A phenylalanine sits on a short strand of the target, a CheW-like domain-containing protein from Methylococcales, with valines and an isoleucine nearby. Together they form a largely nonpolar surface, bordered by loops, against which a helical minibinder of 71 residues was modelled. Every structure here was computed rather than measured, as was every verdict on whether an edit strengthened, weakened or preserved binding.

The target sequence: MKVPAWIMSITDTVSVSVGEFELVHILTDTPVLFTVPTAPNYCQQVFVWQNKIIPVMNLATRFGLPEKSDNFIVSIFAYRTEKTEQIEYGALFLTATPSRIEVGNTQACPLSTNLTAWTPYIRCCFQDTKTKKATPILNLERLFASQNNL

The starting binder: MLTEKEEEWLEMLELLMEYMLEKGVSPKAIAKAFKNQYKEKGGFSKKALKKIFKKLKKFSDDDDLDDFLDD

Backbone model:
Amino acid sequence: MKVPAWIMSITDTVSVSVGEFELVHILTDTPVLFTVPTAPNYCQQVFVWQNKIIPVMNLATRFGLPEKSDNFIVSIFAYRTEKTEQIEYGALFLTATPSRIEVGNTQACPLSTNLTAWTPYIRCCFQDTKTKKATPILNLERLFASQNNL
Amino acid sequence: MLTEKEEEWLEMLELLMEYMLEKGVSPKAIAKAFKNQYKEKGGFSKKALKKIFKKLKKFSDDDDLDDFLDD
């Protein structure tokens, strides 16, 4: 049985995934970004969307990956927190428009050893049929926890 | 009197100001960040920025914020 998901590029060579309903908007234009003094360097920028402050995270910076693209697409994600069951929002810098995929249980694989630092922030991994690479499925609640004061 | 676009910018800056204050950013650091944003990227009103600086003075022990936009 396969389930729909989104696959998203964060560098030329590294992709991540979220569930079908976690991607809520793909912004067609770069939003007006504001820098928050004292924020971590991988999540220094926010923008206003629907009267909410949405943090934008750079996963390549967070995990020390090489960045070669000057062009970013910003996408907005929604997730539930376990404590409040409220919907929270976060955003990511992506290097390409997200693509729809279907992922089956037979694609489950271990996390690549070079991605060990990702372990607290992922749900699991699957091997992408196109690239044959282990692709992490993000745990958005854990990824954005420090930004939301959960 | 603010235009419609200037009011939209003021509303955005108010949300950002409240967010940054809640995160413990000092009023002076917020004012500097907003001034740098205005200088580097433009797009928002100097009038809206002045109104935000007046609001930031409510949270500051110093009263030097009035001069931020004159240069």

The binder's first helix lay across the target's Phe34, Val36, Val46, Val48 and Ile53, while its second helix met the stretch from Leu33 to Pro37. Each candidate was made from the best design so far and compared with it. Edited residues always belong to the binder, and the residues they touch to the target.

The first candidate changed Leu16 to Asp and Tyr19 to His, both in the first helix. Leu16 had rested on the target's Phe34, Val48 and Ile53, and Tyr19 on Val36, Val46 and Ile53. Introducing these edits sharply lowered the predicted affinity, and no reliable binding arrangement emerged. Burying a carboxylate among hydrocarbon side chains costs it its water, which makes Asp16 a likely culprit, although the smaller, more polar His19 may have contributed.

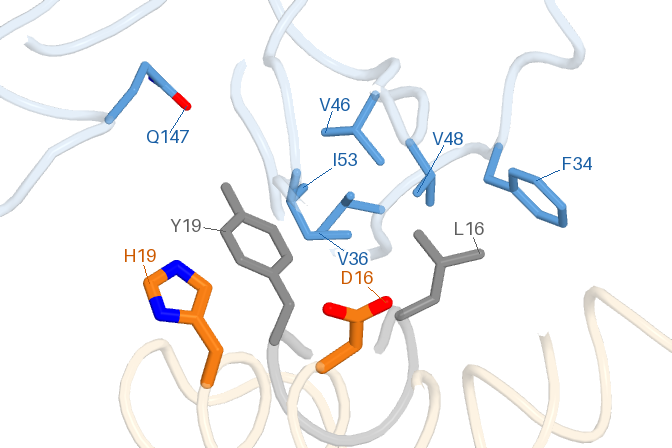
Leu16 to Asp and Tyr19 to His, laid onto the earlier pose near Phe34, Val36, Val48 and Ile53, with old side chains gray, new ones orange and target residues blue. Dashes in these pictures mark polar contacts in a single prediction; the description keeps to bonds found in a majority of the models.

Another candidate combined Tyr19 to His with Leu13 to Phe and Leu15 to Met. Leu13 had touched the target's Phe34, and Leu15 its Asn51. When these edits were put into the binder, computed affinity fell steeply. The model could not place the binder with confidence. Losing the tyrosine's cover over the valines was a plausible cause, but it could not be separated from the other edits.

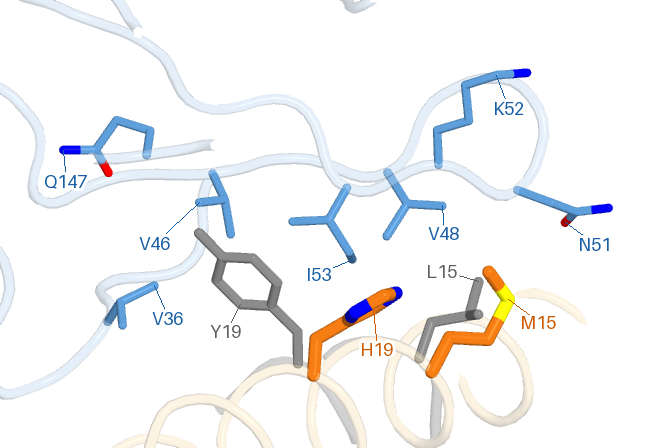
Tyr19 to His and Leu15 to Met, laid onto the earlier pose beside the target's Val36, Val46, Asn51 and Ile53.

The next edits spanned two helices: Leu15 to Met, Met20 to Ile, Gln37 to Leu and Lys41 to Leu. Leu15 had lain against Asn51, and Met20 against Val36 and Pro37. Gln37 had touched Phe34 and hydrogen-bonded to the backbone of Leu33, a residue that Lys41 only grazed. It seemed from the prediction that this variant bound far less strongly than the starting design, and its position was uncertain. Leucine has no side-chain group for hydrogen bonding, so the edge of the site may have lost a needed partner.

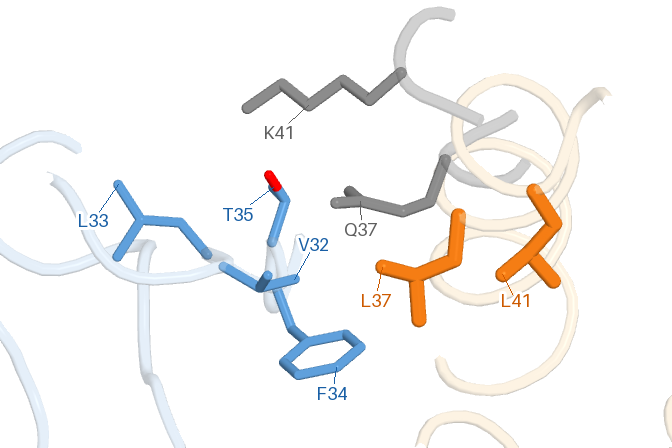
Gln37 to Leu and Lys41 to Leu beside the target's Val32, Leu33, Phe34 and Thr35.

Gln37 to Leu was then paired with Leu15 to Trp and Tyr19 to Lys, altering the contacts with the Leu33 backbone, Asn51 and the valine-rich patch, respectively. Introducing them lowered the modelled affinity. The binder adopted a different pose, with Trp15 on the target's Thr35, Val36 and Pro37, Lys19 just brushing Phe34, and Leu37 over at Leu150. The new side chains apparently fitted the original arrangement poorly.

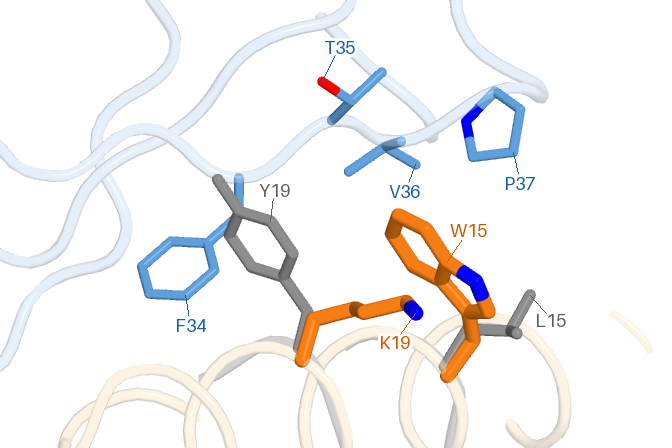
Leu15 to Trp and Tyr19 to Lys, with the old binder laid onto the new pose, near the target's Phe34, Thr35, Val36 and Pro37.

A further candidate changed Leu16 to Phe, Tyr19 to Leu, Lys23 to Leu and Lys41 to Glu. Leu16 and Tyr19 had shared the target's Ile53, Lys23 had hydrogen-bonded to the backbone of Gln147, and Lys41 had skimmed Leu33. With these edits in the binder, predicted affinity dropped greatly and no dependable pose was found. Positions 16 and 19 stayed hydrophobic, so shape may have mattered as well as polarity, though the lysine edits clouded that reading.

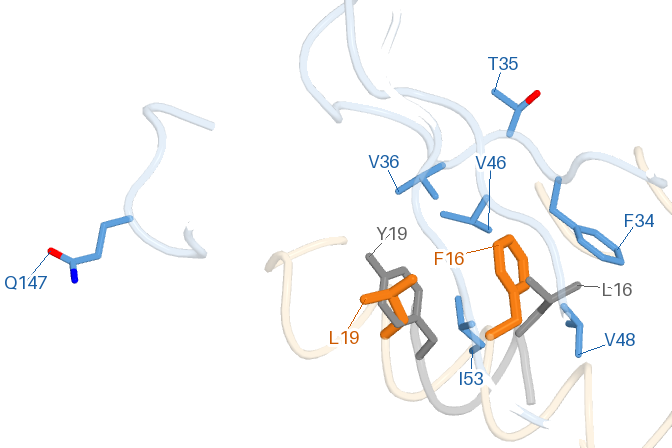
Leu16 to Phe and Tyr19 to Leu near the target's Phe34, Val36, Val46, Val48 and Ile53.

Next came Trp9 to Phe, Leu13 to Phe, Leu15 to Met and Gln37 to Arg. Trp9 had leaned on the target's Val32, Leu13 and Gln37 on Phe34, and Leu15 on Asn51. This variant was predicted to bind less strongly than the starting design. Met15 spread onto Val48 and Ile53 and Phe13 stayed on Phe34, but Phe9 made no lasting contact. Arg37 lay on Val32 and Phe34 without the bond to Leu33, and the binder's Met20 and Ala33 left Pro37. These losses may have outweighed the methionine's wider reach.

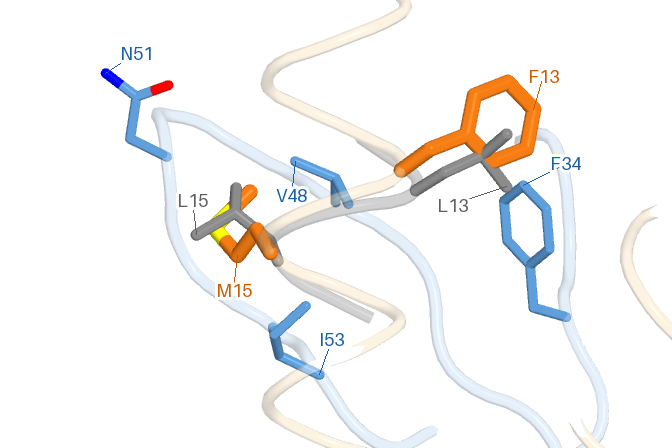
Leu15 to Met and Leu13 to Phe against the target's Phe34, Val48, Asn51 and Ile53.

The following candidate carried Met1 to Ser, Gln37 to Thr and Asp70 to Asn. Of the old residues, only Gln37 had steadily engaged the target, at Phe34 and the Leu33 backbone. Introducing the three edits raised the predicted affinity, and this became the best design so far. Thr37 kept both interactions, and the binder's own Phe34 now met the target's Phe34, although some packing on Val36 and Pro37 was lost. A shorter polar side chain may have let the second helix settle closer, but the edits near the chain ends, which touched nothing, could not be ruled out.

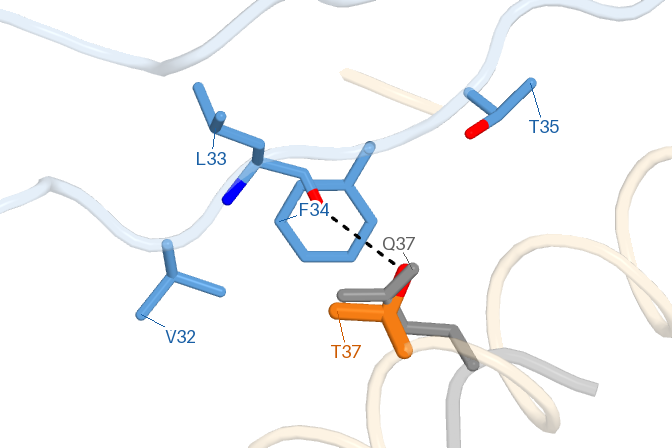
Gln37 to Thr beside the target's Val32, Leu33, Phe34 and Thr35.

On that background, Leu16 was changed to Glu and Glu22 to His. Leu16 had sat among the target's Phe34, Val48 and Ile53, whereas Glu22 had scarcely reached Leu150. When the pair was put in, computed affinity fell a long way, leaving no trustworthy pose. As with aspartate, an acid facing this nonpolar patch was the likeliest cause.

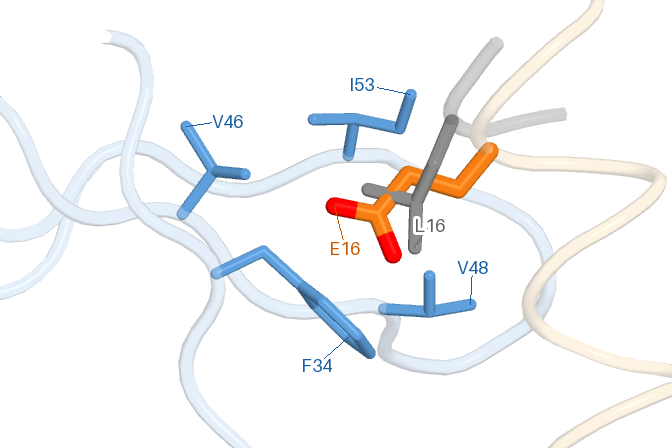
Leu16 to Glu facing the target's Phe34, Val46, Val48 and Ile53.

Leu13 to Val, Tyr19 to Arg and Ala29 to Lys were tried together. Leu13 had touched the target's Phe34 and Tyr19 its Ile53, with Ala29 at the fringe of Pro37. It seemed that this variant bound much less strongly than the best design so far, and the prediction gave it no firm placement. Either new positive charge could have been awkward beside nonpolar residues, and valine may have fallen short of Phe34.

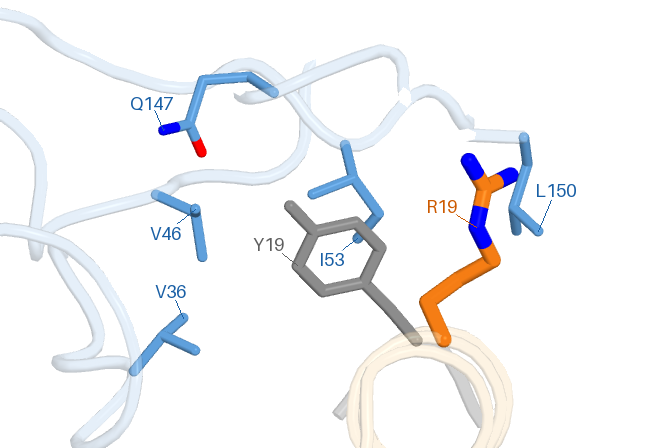
Tyr19 to Arg, laid onto the earlier pose near the target's Val36, Val46 and Ile53.

Another candidate changed Met12 to Thr and Leu16 to Val, one helical turn apart. Both old residues had pressed on the target's Phe34 and Val48, and Leu16 also on Ile53. Introducing these edits raised the modelled affinity, and both were carried forward. Thr12 touched only Val48 and Val16 only Phe34, yet the binder's Tyr19 regained Val36 and its Met20 reached Phe34. Shorter side chains perhaps allowed the helix as a whole to seat better, though neither edit was tested alone.

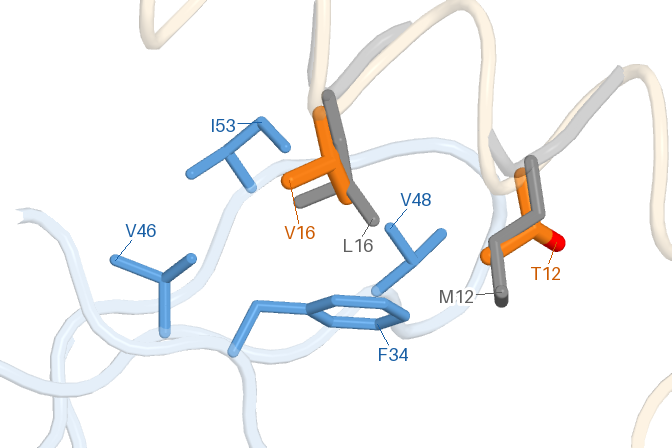
Leu16 to Val and Met12 to Thr near the target's Phe34, Val46, Val48 and Ile53.

Tyr19 to Glu and Lys23 to Trp followed. Tyr19 had covered the target's Val36, Val46 and Ile53, while Lys23 now lay on Leu150 and made a backbone hydrogen bond to Thr38. With this pair in the binder, predicted affinity fell. Glu19 retained only Ile53, and Trp23 took up Val36, Val46 and Leu150 without the bond to Thr38. The indole evidently did not make up for that loss and for a charge in place of the tyrosine ring.

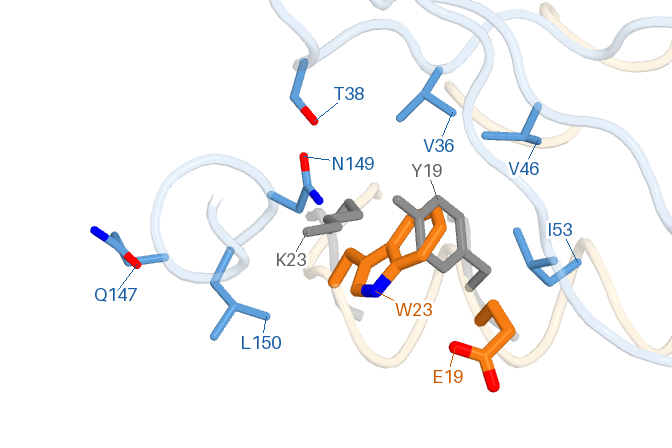
Lys23 to Trp and Tyr19 to Glu near the target's Val36, Thr38, Val46, Ile53 and Leu150.

The next candidate changed Lys23 to Met and Asp71 to Glu. Lys23 had engaged Thr38 and Leu150, and the terminal Asp71 had no steady partner. This variant was predicted to bind about as strongly as the best design so far, which stayed in place. Met23 kept the backbone bond to Thr38 and exchanged Leu150 for Val36, suggesting that a flexible, unbranched side chain served here with or without a charge.

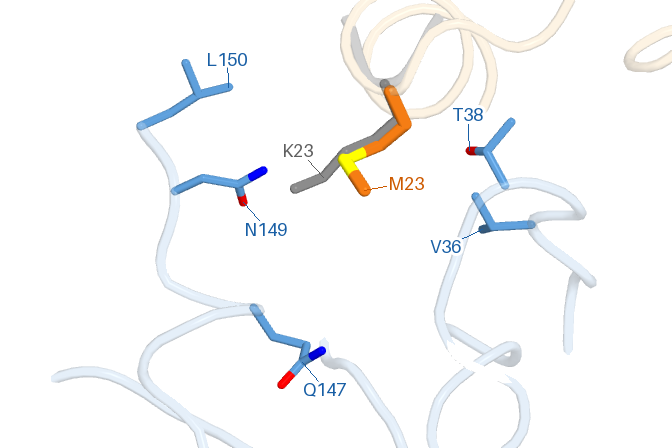
Lys23 to Met among the target's Val36, Thr38 and Leu150.

Lys23 to Ile was then combined with Glu22 to Ala and Ala33 to Asn. Beside the lysine's contacts with Thr38 and Leu150, Glu22 had lightly touched Leu150, and Ala33 the target's Thr35. Introducing these edits lowered the computed affinity. Asn33 gained a hydrogen bond to the Thr35 backbone, but Ala22 lost touch, Ile23 only grazed Val36 and Leu150, and the binder's Met20 left Phe34. The branched isoleucine, which lacked the Thr38 bond, may have suited this end of the helix poorly.

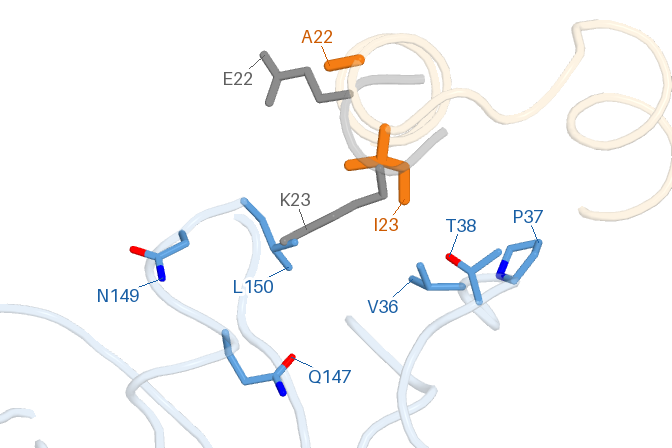
Lys23 to Ile and Glu22 to Ala near the target's Val36, Thr38 and Leu150.

Glu22 to Asp and Val25 to Ala came next. Glu22 had been marginal at Leu150, and Val25, in the loop after the first helix, had rested on the target's Pro37 and Thr38. When these edits were put in, predicted affinity held, and they were not kept. Asp22 made no steady contact and Ala25 retained only Pro37. The binder's Met20 and Ala29 also closed on Pro37 while its Leu15 left Val48, so gains and losses may have cancelled.

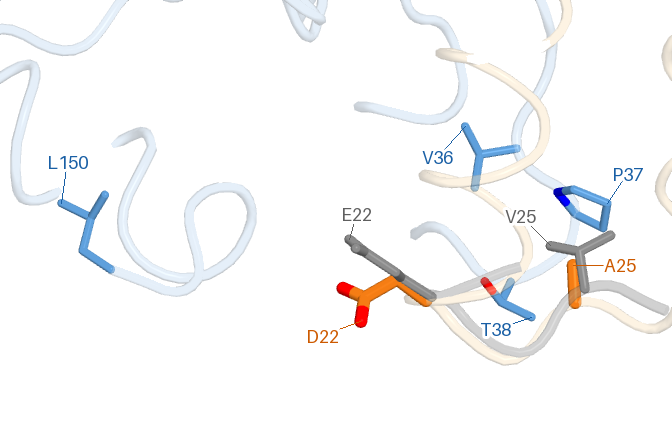
Val25 to Ala and Glu22 to Asp near the target's Pro37, Thr38 and Leu150.

A further candidate carried Leu15 to Met, Lys23 to Met, Lys41 to Gln and Phe59 to Ile. Leu15 had touched the target's Val48 and Asn51, Lys23 its Thr38 and Leu150, and Lys41 only the edge of Thr30. Phe59 had no steady target contact. The modelling indicated that this variant bound more strongly than the best design so far, which it replaced. Met15 extended over Val48, Asn51, Lys52 and Ile53, and Met23 lay on Val36 with the Thr38 bond intact. Gln41 rested on Val32 and hydrogen-bonded to the Leu33 backbone, while Ile59 stayed out of contact. Since Met23 had earlier appeared neutral, Met15 and Gln41 were plausible contributors, but neither was isolated.

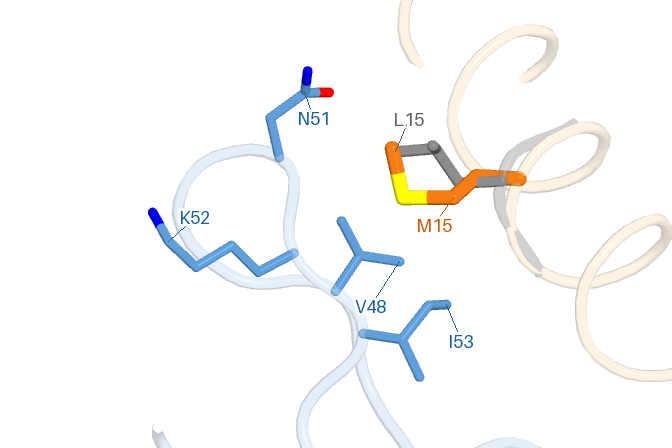
Leu15 to Met against the target's Val48, Asn51, Lys52 and Ile53.

From there, Thr12 was changed to Leu, Met20 to Tyr and Met23 to Trp. Thr12 had touched the target's Val48 and both methionines its Val36, with Met23 also bonded to Thr38. Introducing these edits lowered the predicted affinity. Leu12 added Phe34 and Tyr20 hydrogen-bonded to the Thr35 backbone, but Trp23 made only glancing contacts and lost the Thr38 bond. The binder's Val25 also left Thr38, and its Gln41 left Val32. The added bulk probably disturbed the fit at both edges.

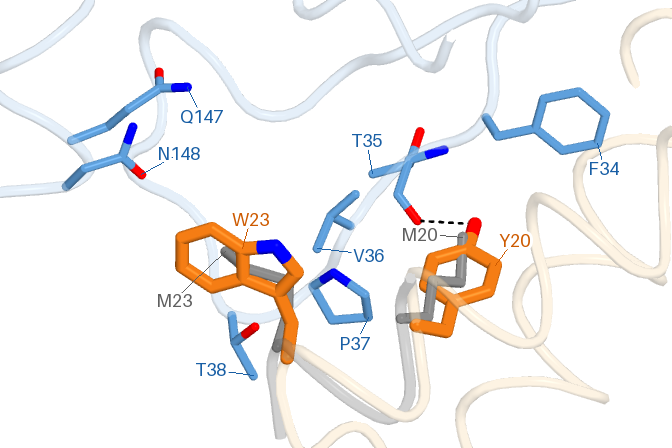
Met20 to Tyr and Met23 to Trp near the target's Thr35, Val36, Thr38 and Gln147.

The best design overall therefore carried Met1 to Ser, Met12 to Thr, Leu15 to Met, Leu16 to Val, Lys23 to Met, Gln37 to Thr, Lys41 to Gln, Phe59 to Ile and Asp70 to Asn. It was predicted to bind far better than the start, with a confidently modelled interface.

Its sequence: SLTEKEEEWLETLEMVMEYMLEMGVSPKAIAKAFKNTYKEQGGFSKKALKKIFKKLKKISDDDDLDDFLND

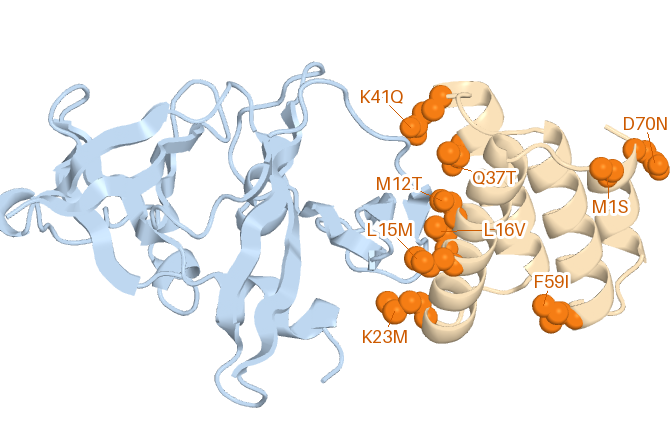
The whole final complex, with the target pale blue, the binder pale orange and side chains that differ from the start as orange spheres.

Against this target, the predictions favored a close nonpolar fit around its Phe34, supplied by the binder's Leu13, Val16, Phe34 and Thr37. They favored compact side chains at binder positions 12 and 16, methionine at 15 reaching from Val48 to Ile53, and tyrosine at 19 over Val36 and Ile53. Every candidate that replaced that tyrosine fared worse, though always alongside other edits. At the rim, the preferred design had Trp9 and Phe44 on Val32, flexible methionines at 20 and 23 on Val36, and Val25 on Pro37 and Thr38. It kept a backbone bond from position 23 to Thr38 and neutral polar residues at 37 and 41, with Gln41 ultimately holding the bond to the Leu33 backbone. The predictions argued against charge at 16 or 19, large rings at 15, 16, 20 or 23, branched side chains at 23, and leucine or arginine at 37.